# A helical minibinder at the surface of PemK

## The starting interface

The starting design is an 88-residue minibinder that lays its second helix across the growth inhibitor PemK from Bacteroidota. All structures and binding changes described here are computed, not measured.

Target sequence: MHPRQQSLLHLPISQRDIVEVPFNLPQGVMNHPAIVLSVTEAIEQEEAFIAVMLTTDDTEDQYSFEIRKGMLNKDMPKKCQARLHLISFFKASQIIPNSNLNYQIRHDRFKDLIKRINQVTFGIE

Starting binder sequence: QLEPNEEEEEMLRKIKQLIKQIQELKQELDELREELANAGGDSDDEKEDIREEIREAKDEYFDLLQNAFDLKAYFMQNRRERERRERQ

In silico complex, binder last:
Amino acid sequence: MHPRQQSLLHLPISQRDIVEVPFNLPQGVMNHPAIVLSVTEAIEQEEAFIAVMLTTDDTEDQYSFEIRKGMLNKDMPKKCQARLHLISFFKASQIIPNSNLNYQIRHDRFKDLIKRINQVTFGIE
Amino acid sequence: QLEPNEEEEEMLRKIKQLIKQIQELKQELDELREELANAGGDSDDEKEDIREEIREAKDEYFDLLQNAFDLKAYFMQNRRERERRERQ
Repeated sequence: MHPRQQSLLHLPISQRDIVEVPFNLPQGVMNHPAIVLSVTEAIEQEEAFIAVMLTTDDTEDQYSFEIRKGMLNKDMPKKCQARLHLISFFKASQIIPNSNLNYQIRHDRFKDLIKRINQVTFGIE
Repeated sequence: QLEPNEEEEEMLRKIKQLIKQIQELKQELDELREELANAGGDSDDEKEDIREEIREAKDEYFDLLQNAFDLKAYFMQNRRERERRERQ
């Protein structure tokens, strides 16, 4: 029954959601959609999360994780990729209003994403 | 793998400095939370003073975390761009 409330005006942020947030990069501060990596319980407690940047740039390199048809709960209008080296910390208040509502990466594909992030971004130490 | 250039070495030093500041502030937060937990007999005003200190320290802690993550992403993007140019 209560899944309806989650699908209509769900304000709380969950793991695997796609939200738009400001990234501070050498090119400047720019808004990008991003996949929320933090577990939902931590987001609720801290009102903050880490997320990995998505882009429509089609550059293919070791940091690319392509978002293919069927990986999300619904397809995005443009082809995009996750940039596995571009992860940042955000306060929930920094989410751009009315952005990327109701997009979420499927759980099995999120596991693949996490494996790639661990290899590429967090195994460098 | 490319050796870090002078700018990248400065970023790495700044990241290390941020991590140390984050650890120190985390310890301060832990001490304040313990102080609040031990304040069972104190007045409401005294407890609220401790809660305000916790809020201020937590705000600073989040700012430091964001700065550290942003600087790491900035560093990684610079290295990716240098790696791309070196392949030419």

The middle of the helix crosses the target's strands, where binder Phe62, Leu65, Gln66 and Phe69 gather around target Phe89. At one end, binder Lys58 and Asp63 form salt bridges with target Glu46 and Lys91, respectively. At the other, binder residues from Ala73 to Arg80 meet the target's loops, with Tyr74 resting on target Leu25 and Pro26.

Each design mutates the template, meaning the best design so far, and is compared with it.

## The central strands and their flanks

The first design carries Glu83Gln, at a binder glutamate that only grazes target Gln62 and Tyr63. The mutation is predicted to destabilize the complex and is dropped. No reliable binding pose emerges, and the glutamate's marginal contacts do not explain the loss.

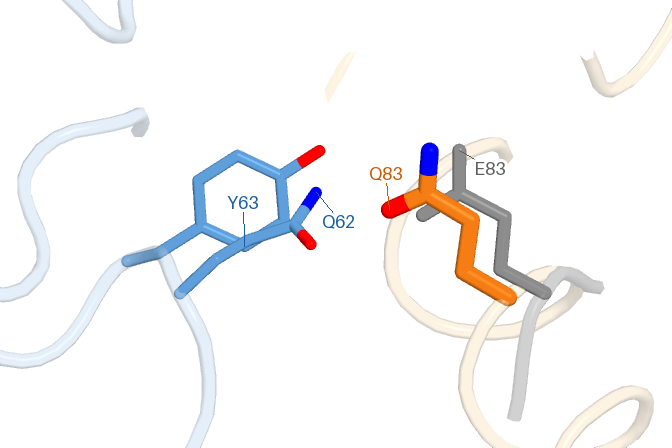
Glu83Gln overlaid on the template's pose near target Gln62 and Tyr63, with the old side chain gray, the new one orange and target residues blue. The close-ups each come from a single predicted structure, whose polar contacts are dashed; the text counts only contacts that most of the models share.

Phe69Gln replaces a ring that lies against target Ile50, Ser88 and Phe89. The computed effect on binding is a large reduction, so Phe69 stays. The variant cannot be placed with confidence, probably because a flexible, polar amide is a poor cover for this largely hydrophobic patch.

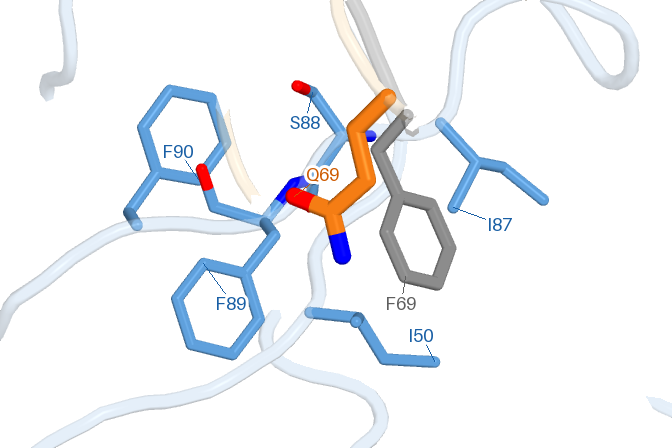
Phe69Gln overlaid on the template's pose, with target Ile50, Ile87, Ser88, Phe89 and Phe90.

Gln66Ile and Asp70Ser come together. Binder Gln66 hydrogen-bonds to target Gln94 and the backbone of Phe89, while binder Asp70 bonds to target Ser88. In the model, the pair seems to diminish affinity sharply, and it is discarded. The pose is uncertain. Isoleucine's side chain cannot hydrogen-bond and serine has less reach than aspartate, so either could contribute.

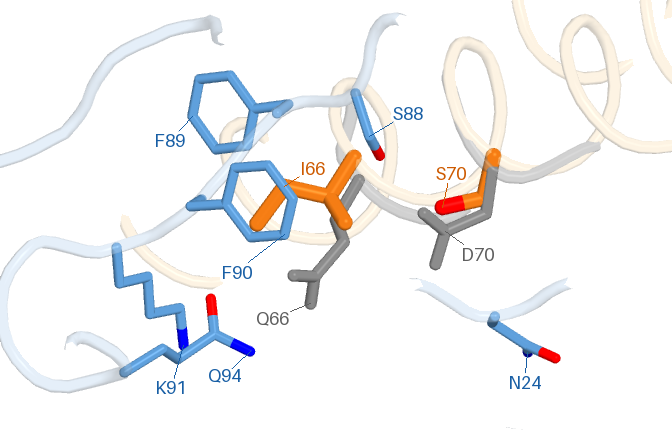
Gln66Ile and Asp70Ser overlaid on the template's pose, near target Asn24, Ser88, Phe89 and Gln94.

Gln66Ile with Asp70Asn alters the same hydrogen-bonding residues. The predicted consequence for complex formation is a large loss, and the template stands. Again there is no dependable pose. Asparagine preserves aspartate's size, so suspicion falls on the shared Gln66Ile, but both designs also remove the charge at position 70.

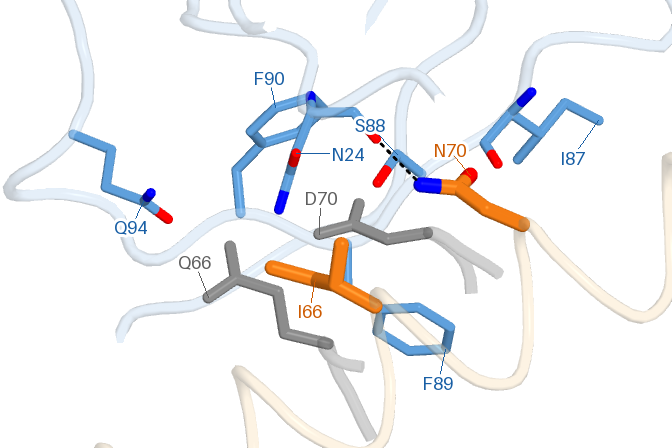
Gln66Ile and Asp70Asn near target Asn24, Ser88, Phe89 and Gln94.

Arg80Tyr changes a residue that forms a salt bridge with target Asp61 and leans on Tyr63, close to the target's positively charged Arg83. The computed change in binding is an increase, and this design becomes the template. Tyr80 hydrogen-bonds to target Asp61 and still lies against Tyr63. It probably helps by keeping these partners while removing the repulsion between arginines.

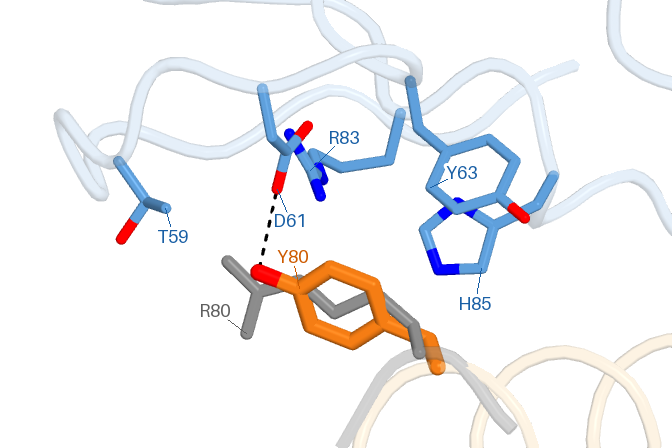
Arg80Tyr with target Thr59, Asp61, Tyr63, Arg83 and His85.

Lys58Arg and Asp63Ser alter the binder's salt-bridge partners for target Glu46 and Lys91. Together they are expected to destabilize the complex, and neither is kept. Arg58 retains the bridge to target Glu46 and adds a hydrogen bond to its backbone, but Ser63 scarcely reaches target Lys91. The lost charge pair is the likelier cause, although this design does not separate the mutations.

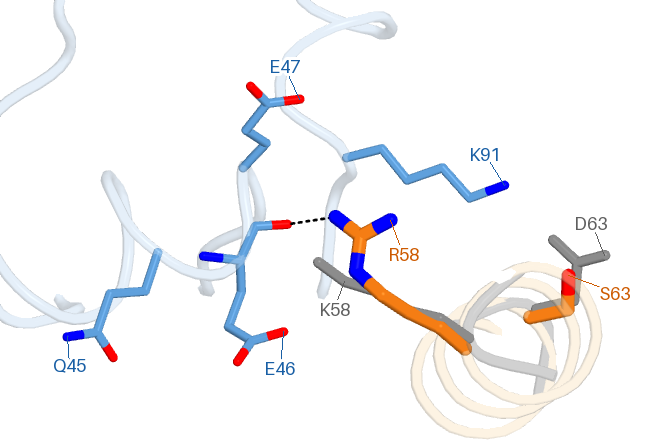
Lys58Arg and Asp63Ser with target Gln45, Glu46, Glu47 and Lys91.

Lys72Arg lengthens a side chain that only brushes target Phe122. Its predicted effect on binding is about neutral, so the template keeps lysine. Arg72 hydrogen-bonds to the backbone of target His85 and Thr121. The cost of ordering and desolvating a long, charged side chain may cancel what those bonds provide.

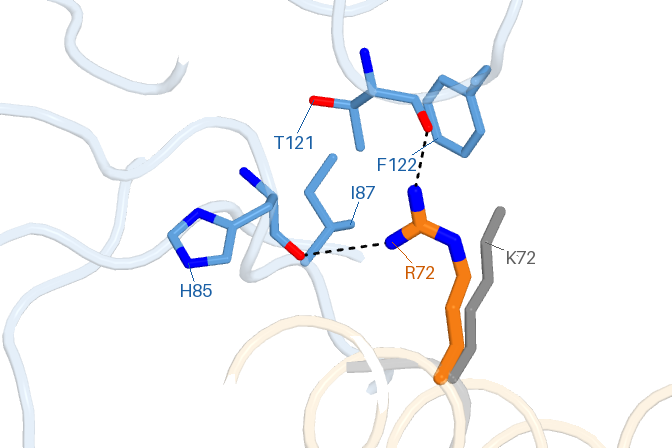
Lys72Arg with target His85, Ile87, Thr121 and Phe122.

Phe69His puts a different ring in place of the one covering target Ile50, Ser88 and Phe89. It appears to diminish modelled affinity greatly and is set aside. No convincing pose is found. Taken with Phe69Gln, this suggests that the site needs hydrophobic bulk, which a smaller, more polar ring does not supply.

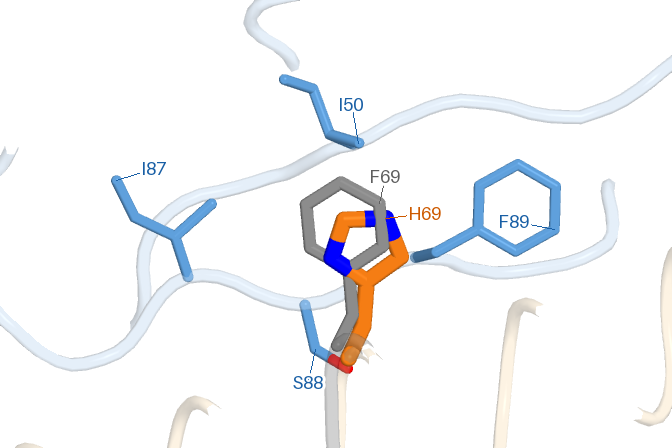
Phe69His overlaid on the template's pose, with target Ile50, Ile87, Ser88 and Phe89.

Phe62His makes the same substitution at a ring touching target Glu46, Ala48, Phe89 and Lys91. For complex formation the prediction is a gain, and His62 joins Tyr80 in the template. The histidine stays against target Glu46 and Phe89 and now hydrogen-bonds to the glutamate. Meanwhile, binder Lys58 trades its salt bridge with target Glu46 for a hydrogen bond to the backbone of target Gln45. Histidine probably suits position 62 because, unlike position 69, it has a carboxylate to bond with.

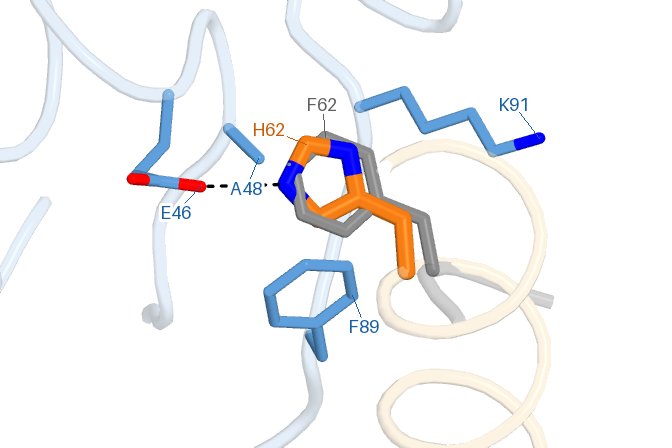
Phe62His with target Glu46, Ala48, Phe89 and Lys91.

## The loop-facing turns

Ala73Gly removes a methyl group that, in this template, lightly touches target Leu25, His85, Leu86 and Ile87. Computed binding decreases, and alanine is retained. Gly73 keeps only a faint contact with target Leu86, while binder Asp70 settles against target Asn24. Glycine's low helix propensity may matter as much as the lost contacts.

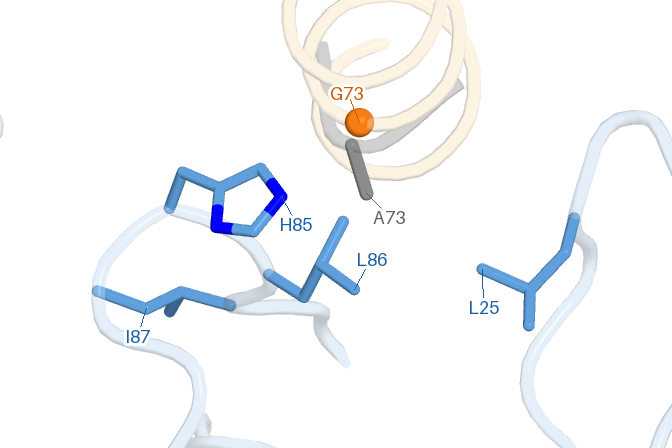
Ala73Gly with target Leu25, His85, Leu86 and Ile87.

Met76Tyr replaces a methionine resting on target His85. It is predicted to destabilize the complex severely and is not adopted. Tyr76 also rests on that histidine, so the contacts alone do not explain the result. A rigid ring may fit less well than a pliable chain.

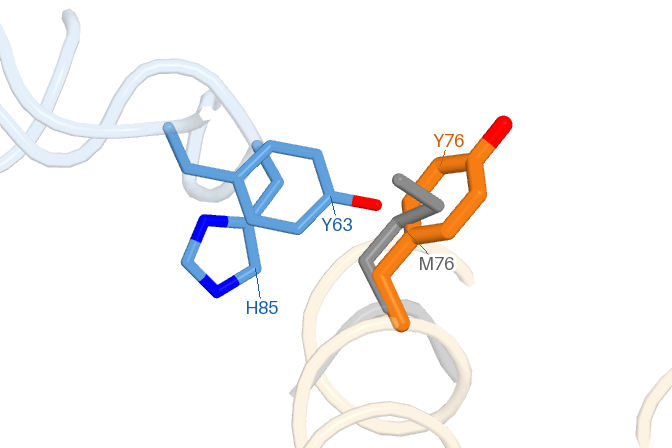
Met76Tyr with target Tyr63 and His85.

Glu81Lys reverses the charge of a residue hydrogen-bonded to target Gln27. Judged against the template, the modelled effect on binding is a large reduction, and Glu81 stays. The variant has no trustworthy pose. Lysine cannot accept a hydrogen bond as glutamate does, and its charge may also unsettle this arginine-rich end of the binder.

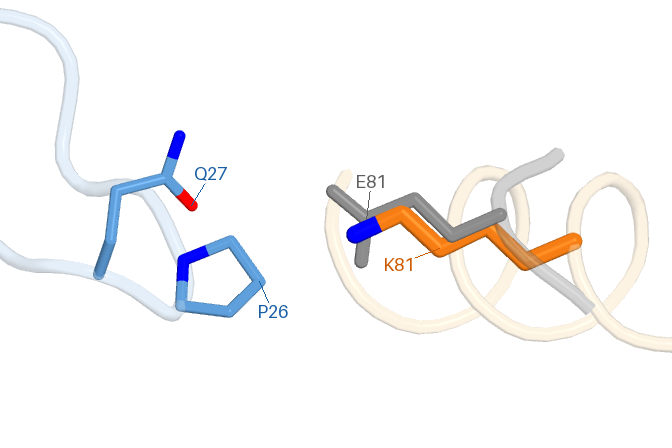
Glu81Lys with target Pro26 and Gln27.

## From the acidic edge across the strands

Lys58Arg now appears alone, where the lysine lies against target Glu46 and bonds to the backbone of Gln45. It seems to leave predicted affinity essentially intact, and the template is unchanged. Arg58 still touches target Glu46 but exchanges the backbone bond for a salt bridge with target Glu47, apparently an even trade. This points to Asp63Ser as the cause of the earlier paired loss, though the template has since changed.

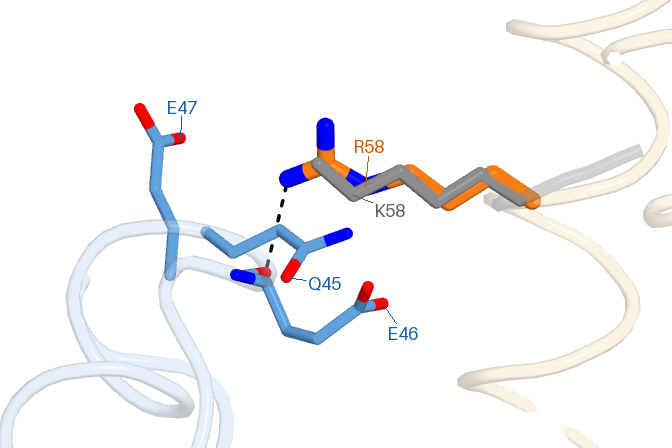
Lys58Arg with target Gln45, Glu46 and Glu47.

Gln66Leu and Phe69Ser replace the glutamine bonded to target Phe89 and Gln94 and the ring now covering target Ile50, Ile87, Ser88 and Phe89. The computed consequence for complex formation is a large loss, and both are dropped. Leu66 touches target Phe89, Lys91 and Gln94 without hydrogen bonds. Ser69 bonds to the backbone of target Phe89 but reaches neither isoleucine, and binder Asp70 loses its bond to target Ser88 while gaining contact with Asn24. The serine's new bond probably cannot repay the combined loss of polar and hydrophobic contacts.

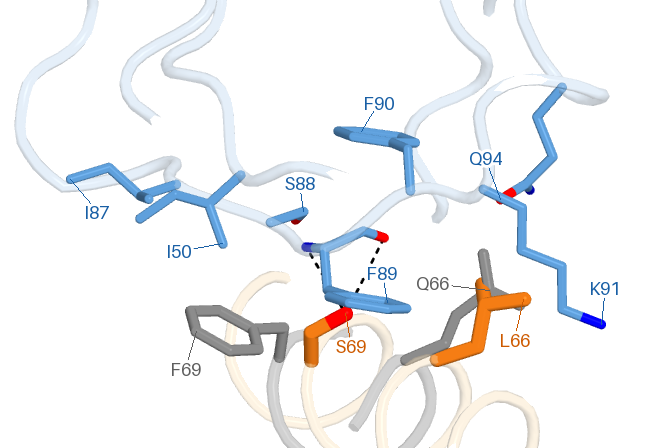
Gln66Leu and Phe69Ser near target Ile50, Ile87, Ser88, Phe89, Lys91 and Gln94.

## Around target His85

Met76Val puts a short, branched side chain in place of the methionine on target His85. Predicted binding decreases steeply, so Met76 remains. Valine still touches the histidine, and again the contacts offer no explanation. Since both a bulkier and a shorter residue fare badly, methionine's slender, flexible shape may be what fits.

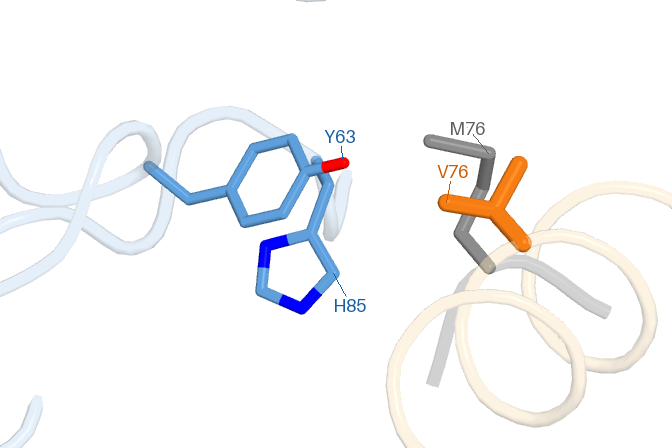
Met76Val with target Tyr63 and His85.

Gln77Glu is paired with Asn78Thr. Binder Gln77 lies against target Pro26 and Leu86 and hydrogen-bonds to His85, whereas binder Asn78 only skims target Pro26. The pair is predicted to stabilize the complex, and both enter the template. Glu77 keeps the glutamine's contacts and adds packing and a hydrogen bond with target Gln27, while Thr78 remains peripheral. The added bond is a plausible reason, but neither mutation is tested alone.

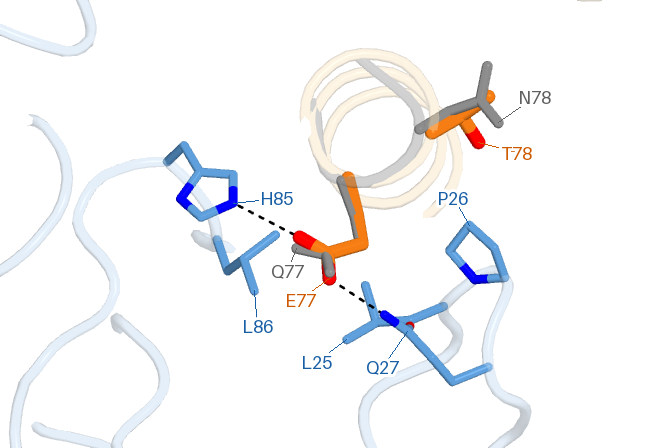
Gln77Glu and Asn78Thr with target Leu25, Pro26, Gln27, His85 and Leu86.

Lys72Arg and Glu86Ala change binder residues that have no persistent target contact in this template. Their expected effect on binding is roughly neutral, and neither is carried forward. Arg72 just grazes target His85 and Thr121, and Ala86 finds no lasting partner, so both probably lie too far to the margin to matter.

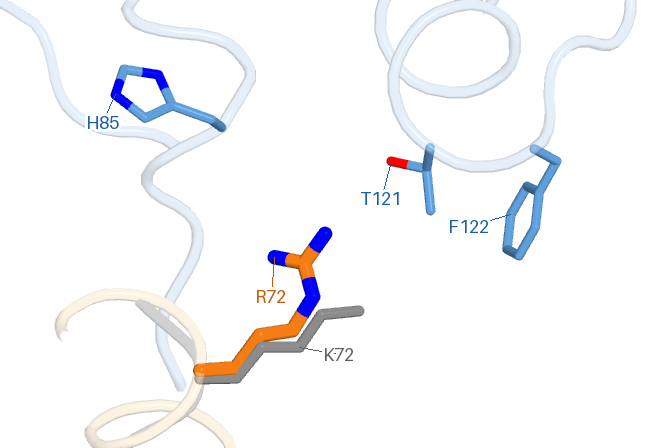
Lys72Arg with target His85, Thr121 and Phe122.

## The interface as a whole

The best design carries Phe62His, Gln77Glu, Asn78Thr and Arg80Tyr, and is predicted to bind far better than the start. Its interface is modelled with confidence and includes a salt bridge from Arg33, on the binder's first helix, to target Glu46.

Final binder sequence: QLEPNEEEEEMLRKIKQLIKQIQELKQELDELREELANAGGDSDDEKEDIREEIREAKDEYHDLLQNAFDLKAYFMETRYERERRERQ

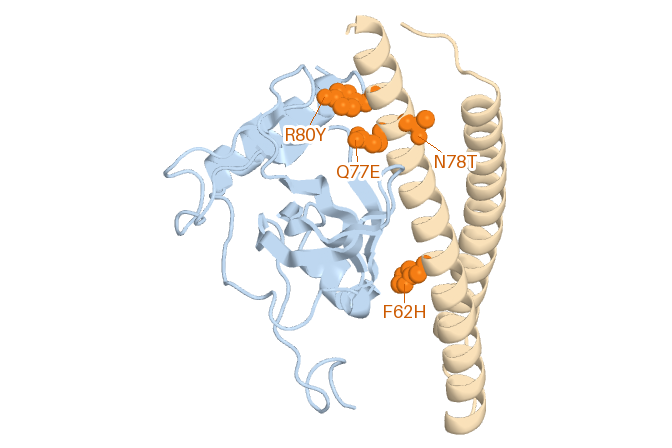
The whole final complex, with the target pale blue, the binder pale orange and side chains that differ from the start as orange spheres.

The predictions favor an intact helix with a hydrophobic center: binder Phe69 over target Ile50, Ile87 and Phe89, with Leu65 alongside. Around this center they favor polar partners for the target's strand, with binder Gln66 bonding to the backbone of target Phe89, Asp70 to target Ser88, and an acidic residue 63 facing target Lys91.

Toward the edges, the favored rings both pack and hydrogen-bond, as binder His62 does at target Glu46 and Tyr80 at target Asp61. Along the loops, the preferred design holds Tyr74 against target Leu25 and Pro26, a flexible Met76 on target His85, and Glu77 and Glu81 within bonding reach of target Gln27.

On the binder, the predictions argue against polar residues at 69, glycine at 73, tyrosine or valine at 76, lysine at 81 and glutamine at 83. Aliphatic residues at 66 and serine at 63 are also suspect, though they appear only in paired mutations. Arginine at 58 or 72 is tolerated, but its new contacts bring no predicted gain in binding.